Target, a group-specific protein from Bacillales: MLKRVLLHICIFLLFSPNTMAQTQEIQIFDINQDMVIKHLPISTDIQQEVEYILKGINGVYVKYNPIPNTGLMIRIPLEPTIMVRTQWFDDLVDEVTLIFTDHESPYLMVFDDENKPYFLTFKGDTIKLLTLLNFY

Starting binder, a 64-residue minibinder: MKVKNRDDIFLFIKTLSYFLKVYKEEGKEELLKRYGDEIEEFIEYFFEDVTVEEFLEYIKELLQ

Modelled complex:
């Protein structure tokens, strides 16, 4: 039931007003509310902190637990793009989606230049990034 | 596996994670039996030129 409703909601987003990349903005999605709750512009400080996180990539995410009712997904566009060179991913990254769920460490998703998705783990804390995102 | 409609990335992640969980816990045949139509819609919306068989191989690789 819910699965078909989610896909139909996605189709409605196709009919949203013409959205331009007028601002490449960060979106914070609240899993419990099932909606984006906050929009922020990208900034140099946020870009630098995301680069730190990307340099900490240390493996492929493989647990694939179902997304719980609580947590955040944070979509961060990158301008300029960031080159990531690791054994698990080696390409330019134009956005990162960070996934914070209960019961496990955060992980991330990126696309390569052919739009193939990769789910990756990383070392490093996210406290500074979350501070930059939560209060401004 | 080329993804399109990236503006809907939160729906992509949620739906993919759910299919991965069902595959992991109940296997390929049960996933297709229960969600075959939803998988076809998901593929049509989020992927370019990907068959159901190719998607299921991708799922299998992600779980290894």
């Amino acid at each position: 039931m819910l699965k078909r409703v989610l896909l139909h909601i996605c189709i409605f987003l196709l009919f949203s007003p013409n959205t331009m990349a007028q601002t490449q903005e960060i979106q914070i999605f609240d899993i419990n509310q099932d909606m984006v709750i906050k929009h922020l512009p990208i900034s140099t400080d946020i870009q630098q902190e995301v680069e730190y996180i990307l340099k900490g990539i240390n493996g492929v995410y493989v647990k694939y637990n179902p997304i719980p009712n609580t947590g955040l997904m944070i979509r961060i566009p990158l301008e300029p793009t960031i080159m990531v060179r690791t054994q698990w991913f080696d390409d330019l990254v134009d956005e990162v989606t960070l996934i914070f769920t209960d019961h496990e460490s955060p992980y991330l998703m990126v696309f390569d230049d052919e739009n193939k998705p990769y789910f990756l783990t990383f070392k490093g804390d996210t406290i500074k990034l979350l501070t930059l995102l939560n209060f401004y | 596996m080329k993804v399109k409609n990236r503006d809907d990335i939160f729906l992509f992640i949620k739906t993919l994670s759910y299919f991965l969980k069902v595959y992991k816990e109940e296997g390929k045949e049960e996933l297709l039996k229960r969600y075959g139509d939803e998988i076809e819609e998901f593929i049509e919306y989020f992927f370019e030129d990907v068959t159901v068989e190719e998607f299921l191989e991708y799922i299998k690789e992600l779980l290894q």

The site is a face of target strands bearing Phe29, Met73, Met109, Phe111 and Phe119, bordered by loops that include Tyr64 and Pro66. All structures and outcomes here are computed, not measured, and may be mistaken. Each design is compared with the parent, the best design so far.

## Design 1

Q: What happens when binder loop residue Arg6 changes to Phe and Tyr35 to Gln in helix 2?

A: The design ranks far worse, with no reliable pose. Arg6 had formed salt bridges with target Asp94 and Glu95 and hydrogen-bonded to Asn115, while Tyr35 lay against target Lys3. Phe cannot replace those polar side-chain contacts, but either mutation could be responsible.

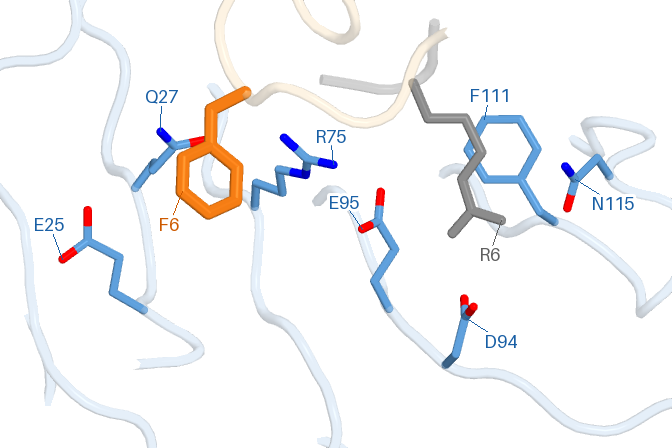
Arg6 to Phe, laid onto the parent's pose near target Asp94, Glu95 and Asn115, with the old side chain gray, the new orange and the target blue. These views use one predicted model apiece and draw its polar contacts as dashes; the text goes by what most predictions agree on, which may be fewer bonds.

## Design 2

Q: How does Leu16 to Val in binder helix 1 fare?

A: It ranks worse. Leu rests on target Phe119, which the shorter Val only grazes, so reach probably matters here.

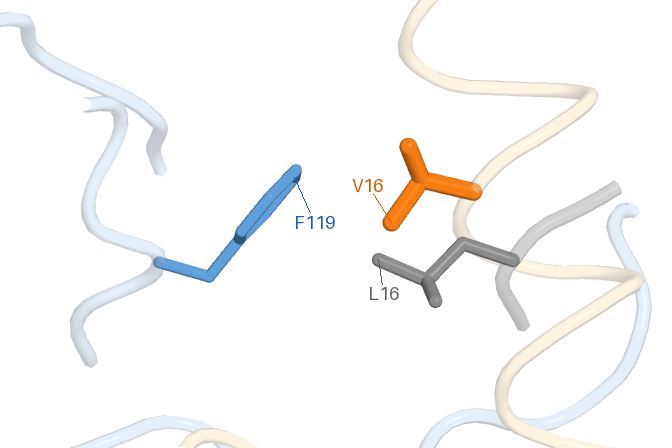
Leu16 to Val beside target Phe119.

## Design 3

Q: What about Lys21 to Ser, further along helix 1?

A: This ranks better and becomes the parent. Both side chains touch target Pro66, and binder Glu38 loses contact with target Lys3. A small residue may suit this loop, though the contacts offer no clear explanation.

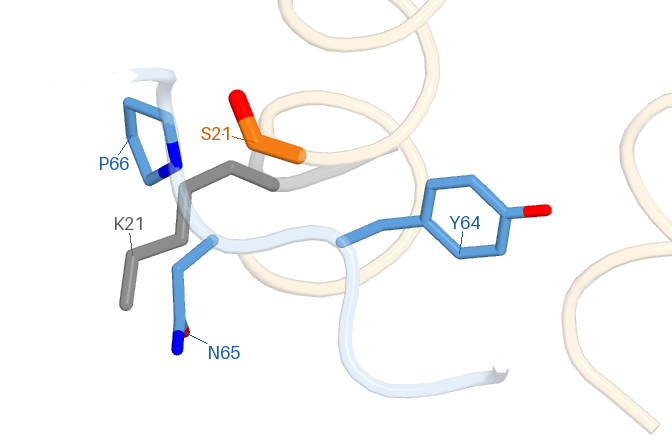
Lys21 to Ser near target Pro66.

## Design 4

Q: What follows from Val3 to Trp in the binder's opening loop, with Ile9 to Gln in helix 1?

A: The pair ranks far worse. Trp keeps Val's contacts with target Phe111 and Pro117 but loses part of the hydrogen bonding to Asn115. Gln gives up Ile's contact with Phe111 and hydrogen-bonds to target Glu95 and Thr97. A polar group in a greasy patch may be costly, but neither mutation is tested alone.

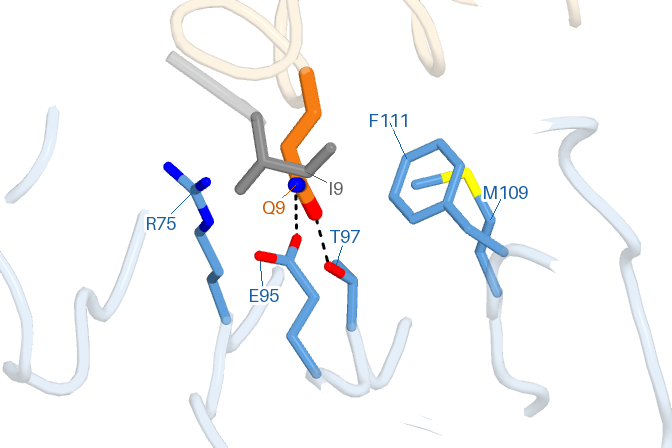
Ile9 to Gln among target Glu95, Thr97, Met109 and Phe111.

## Design 5

Q: How does the binder take Ser21 to Pro?

A: It ranks worse. Pro retains target Pro66 and adds Asn65, but binder Lys14 slips off target Phe29 and Met73. Proline lacks the backbone hydrogen that helices rely on, so it may distort helix 1.

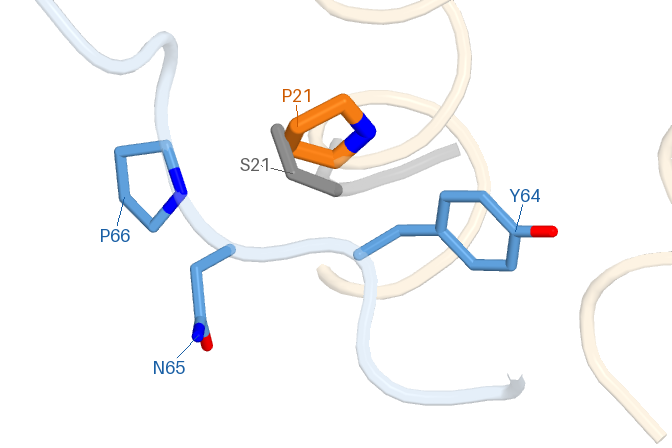
Ser21 to Pro near target Asn65 and Pro66.

## Design 6

Q: What does Lys24 to Glu do in helix 1?

A: The result ranks worse. Lys donates a hydrogen bond to the backbone of target Lys63. Glu, which only brushes target Tyr64, cannot donate that bond, a likely reason for the drop.

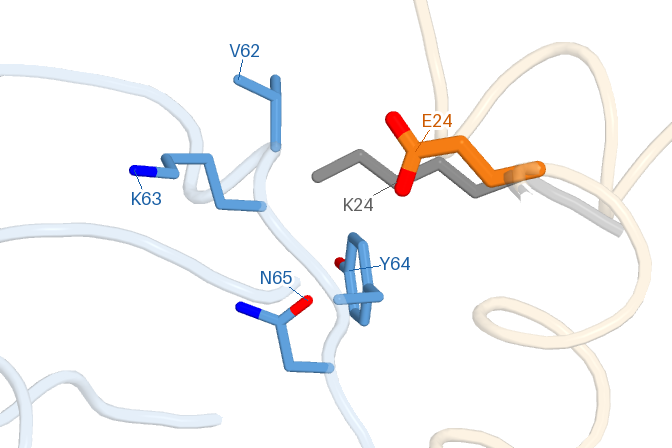
Lys24 to Glu near target Lys63 and Tyr64.

## Design 7

Q: How do Asp7 to Pro in the opening loop and Ile13 to Leu in helix 1 fare together?

A: They rank worse. Pro replaces the salt bridge to target Arg75 with a backbone hydrogen bond and touches target Met20. Leu keeps target Met73, Met109 and Phe119 but misses Thr97 and Ile99, suggesting that Ile's shape fits more fully. Binder Lys24 also loses its hydrogen bond, and the mutations' effects cannot be separated.

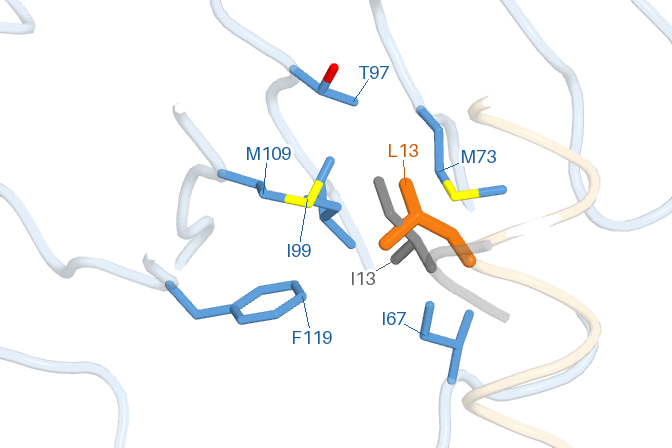
Ile13 to Leu among target Met73, Thr97, Ile99, Met109 and Phe119.

## Design 8

Q: What comes of Phe12 to Met in helix 1?

A: This design ranks far worse. Met preserves the contacts with target Met109 and Pro117 and adds Phe111, so lost contacts do not explain it. A rigid, flat ring may fill this space better than a flexible chain.

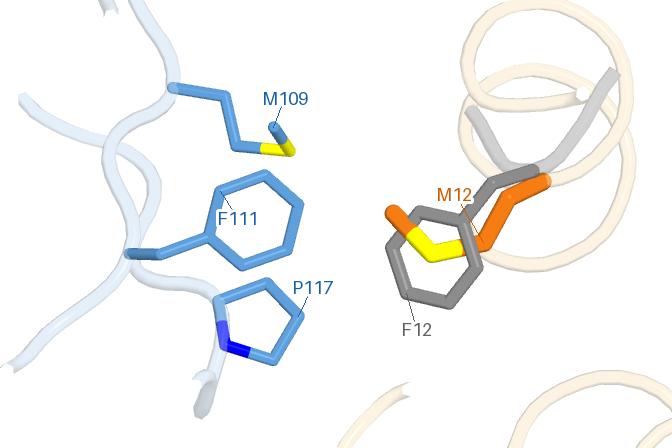
Phe12 to Met near target Met109, Phe111 and Pro117.

## Design 9

Q: And Phe10 to Met, in the same helix?

A: It ranks worse. Phe spreads across target Gln27, Phe29, Val36, Met73 and Arg75, whereas Met holds only Phe29 and Met73. The broad ring seems better suited to covering these strands.

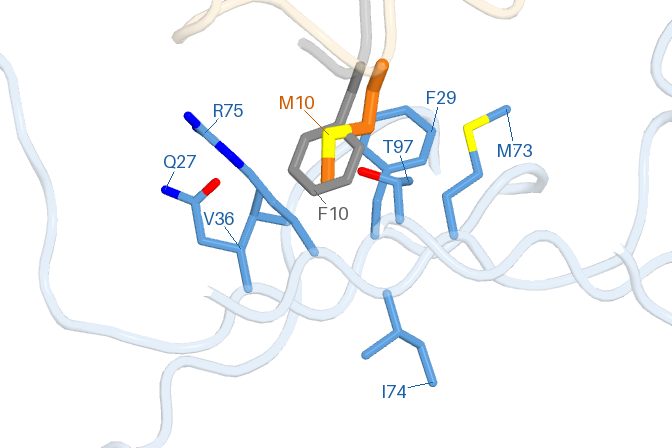
Phe10 to Met near target Gln27, Phe29, Val36, Met73 and Arg75.

## Design 10

Q: What is the effect of Tyr58 to Thr in binder helix 3?

A: The design ranks far worse. Tyr lies against target Lys116 and Pro117 and hydrogen-bonds to the Pro117 backbone. Thr makes no lasting contact and the pose shifts, suggesting that a large side chain here steadies the binder.

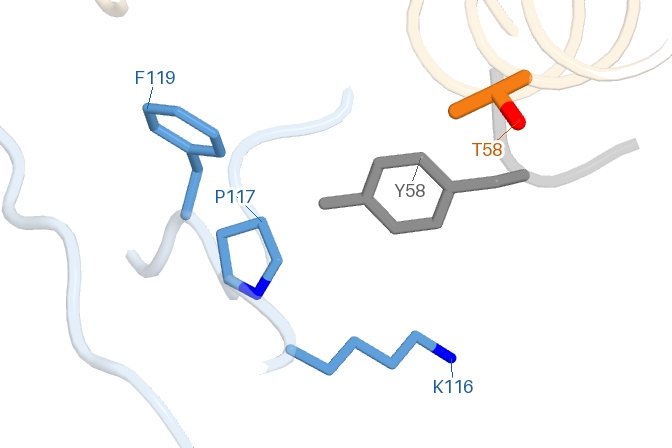
Tyr58 to Thr near target Lys116 and Pro117.

## Design 11

Q: Where does Leu11 to Trp in helix 1 land?

A: It ranks about the same, and the parent stays. Leu only skims target Leu14, and Trp finds no stable partner, so this position appears to contribute little.

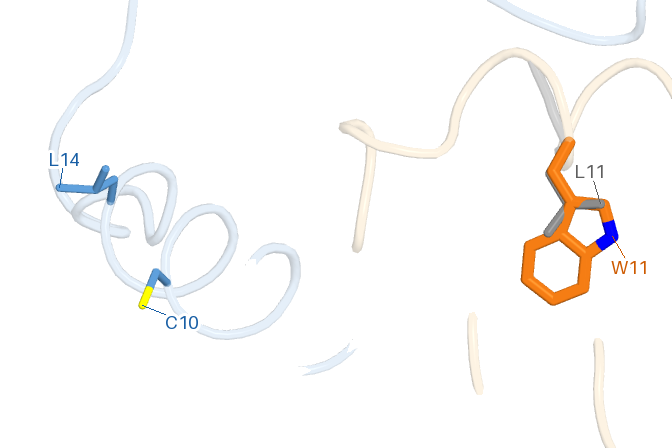
Leu11 to Trp near target Cys10 and Leu14.

## Design 12

Q: What happens with Arg6 to Lys in the opening loop and Tyr45 to Glu in helix 2?

A: The combination ranks better, and both mutations are carried forward. Lys keeps the contact with target Phe111 and the hydrogen bonds to Arg75 and Asn115. It gives up the salt bridges to Asp94 and Glu95 but avoids close approach to Arg75's like charge. Glu45 drops Tyr's contact with target Leu14 and just grazes Phe15. Either mutation could account for the gain.

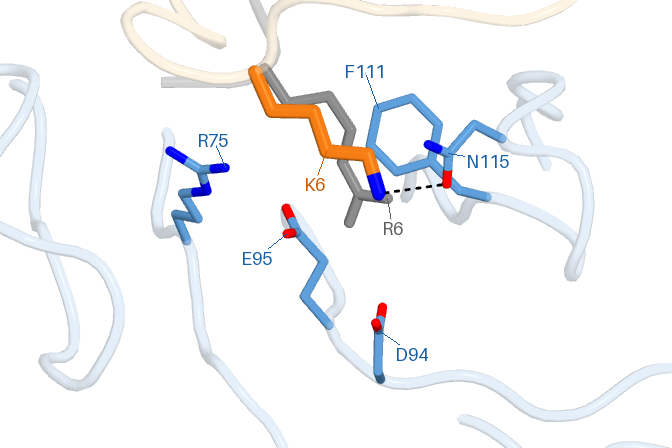
Arg6 to Lys near target Arg75, Asp94, Glu95 and Asn115.

## Design 13

Q: What if binder Lys6 returns to Arg, alongside Glu40 to Lys in helix 2?

A: The ranking is about level, so neither is kept. Arg regains both the salt bridges to target Asp94 and Glu95 and the repulsion from Arg75, which may offset each other. Position 40 has no persistent target contact either way. This hints that replacing Tyr45 helped earlier, though the accompanying mutation leaves doubt.

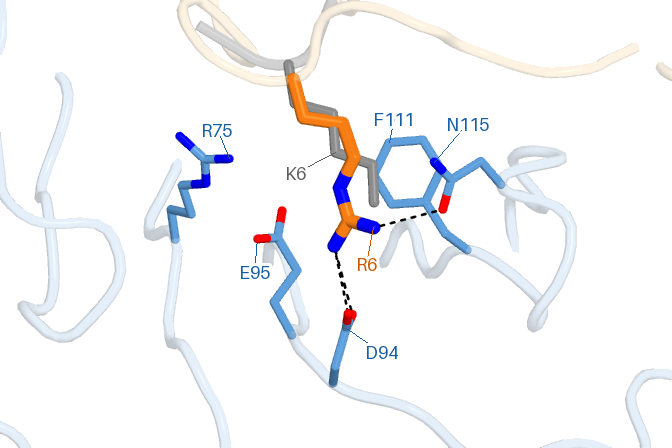
Lys6 to Arg near target Arg75, Asp94 and Glu95.

## Design 14

Q: How does Tyr58 to Trp in helix 3 compare?

A: It ranks about the same and is not adopted. Trp stays on target Pro117 but loses the hydrogen bond and the Lys116 contact. Binder Met1 and Glu61 also leave Lys116, while Lys24 gains a hydrogen bond to target Asn65. Taken with the Thr result, this suggests that a large ring matters more than Tyr's hydroxyl.

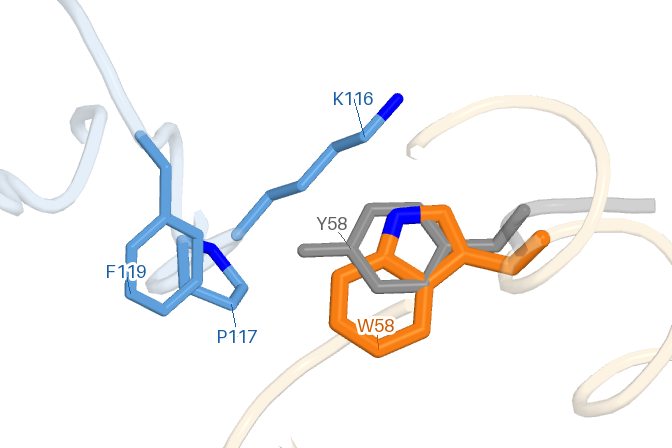
Tyr58 to Trp near target Lys116 and Pro117.

## Design 15

Q: What does Gln64 to Ser do at the binder's C-terminus?

A: The ranking hardly moves, and Gln remains. Both residues make only glancing contact with target Val62, so little seems to depend on them.

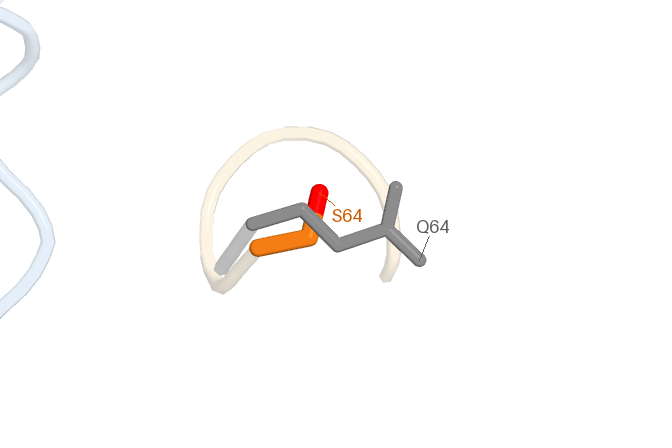
Gln64 to Ser, with no target residue close enough to be drawn.

## Design 16

Q: How does Leu20 to Val in helix 1 turn out?

A: It ranks better and becomes the parent. Both side chains sit against target Tyr64. The more compact Val may fit the ring more comfortably, but the contacts show no difference.

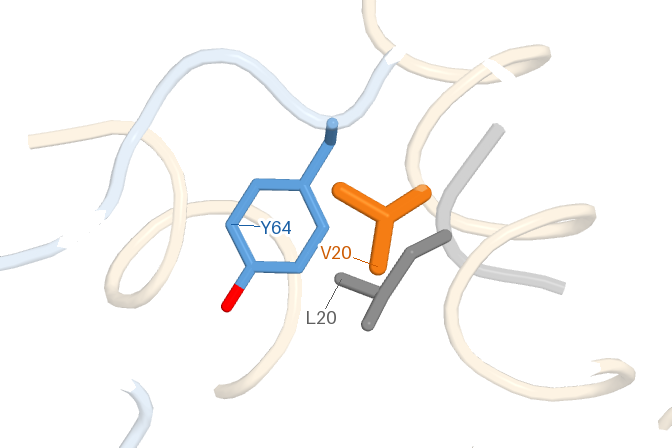
Leu20 to Val beside target Tyr64.

## Design 17

Q: What about Glu45 to Arg in helix 2?

A: The design ranks about the same, leaving the parent in place. Neither residue stays in touch with the target, so the sign of the charge here appears unimportant.

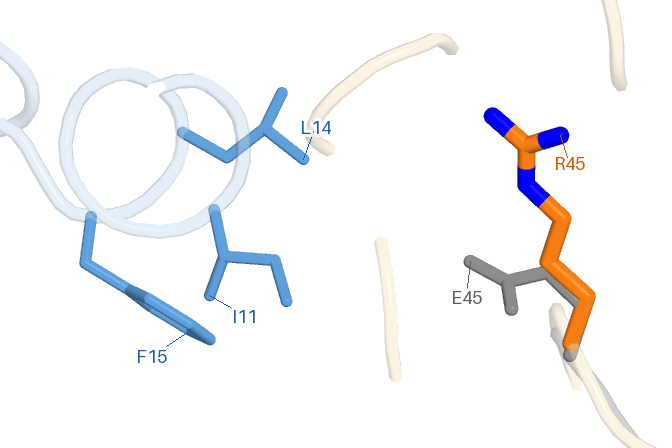
Glu45 to Arg near target Ile11, Leu14 and Phe15.

## The final design

The best overall is design 16, which carries Arg6 to Lys, Leu20 to Val, Lys21 to Ser and Tyr45 to Glu. It ranks far better than the start, and its interface is predicted with confidence.

Final binder: MKVKNKDDIFLFIKTLSYFVSVYKEEGKEELLKRYGDEIEEFIEEFFEDVTVEEFLEYIKELLQ

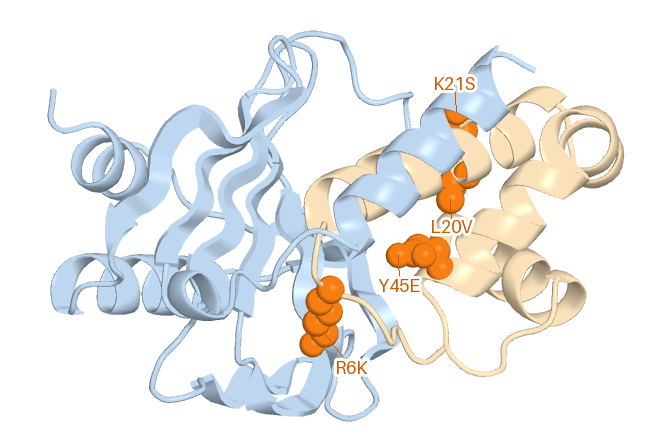
The final complex, with the target pale blue, the binder pale orange and side chains that differ from the start as orange spheres.

## What the target wants

The predictions favor a hydrophobic face on binder helix 1: Phe10 over target Phe29 and Met73, Phe12 against Met109 and Pro117, and Leu16 reaching Phe119. Ile9 and Ile13 complete this face, though their replacements are tested only alongside other mutations. Toward the target's Lys63 to Pro66 loop, compact Val20 and Ser21 are favored, with Lys24 as a hydrogen-bond donor.

Binder position 58 does best with a large aromatic, Tyr or Trp, on target Pro117. In the opening loop, Val3 and either Lys or Arg at position 6 hold target Phe111 and Asn115.

The predictions disfavor Met in place of Phe10 or Phe12, shorter side chains at 16 or 58, Pro at 21 and Glu at 24. Added contacts alone do not ensure a better ranking.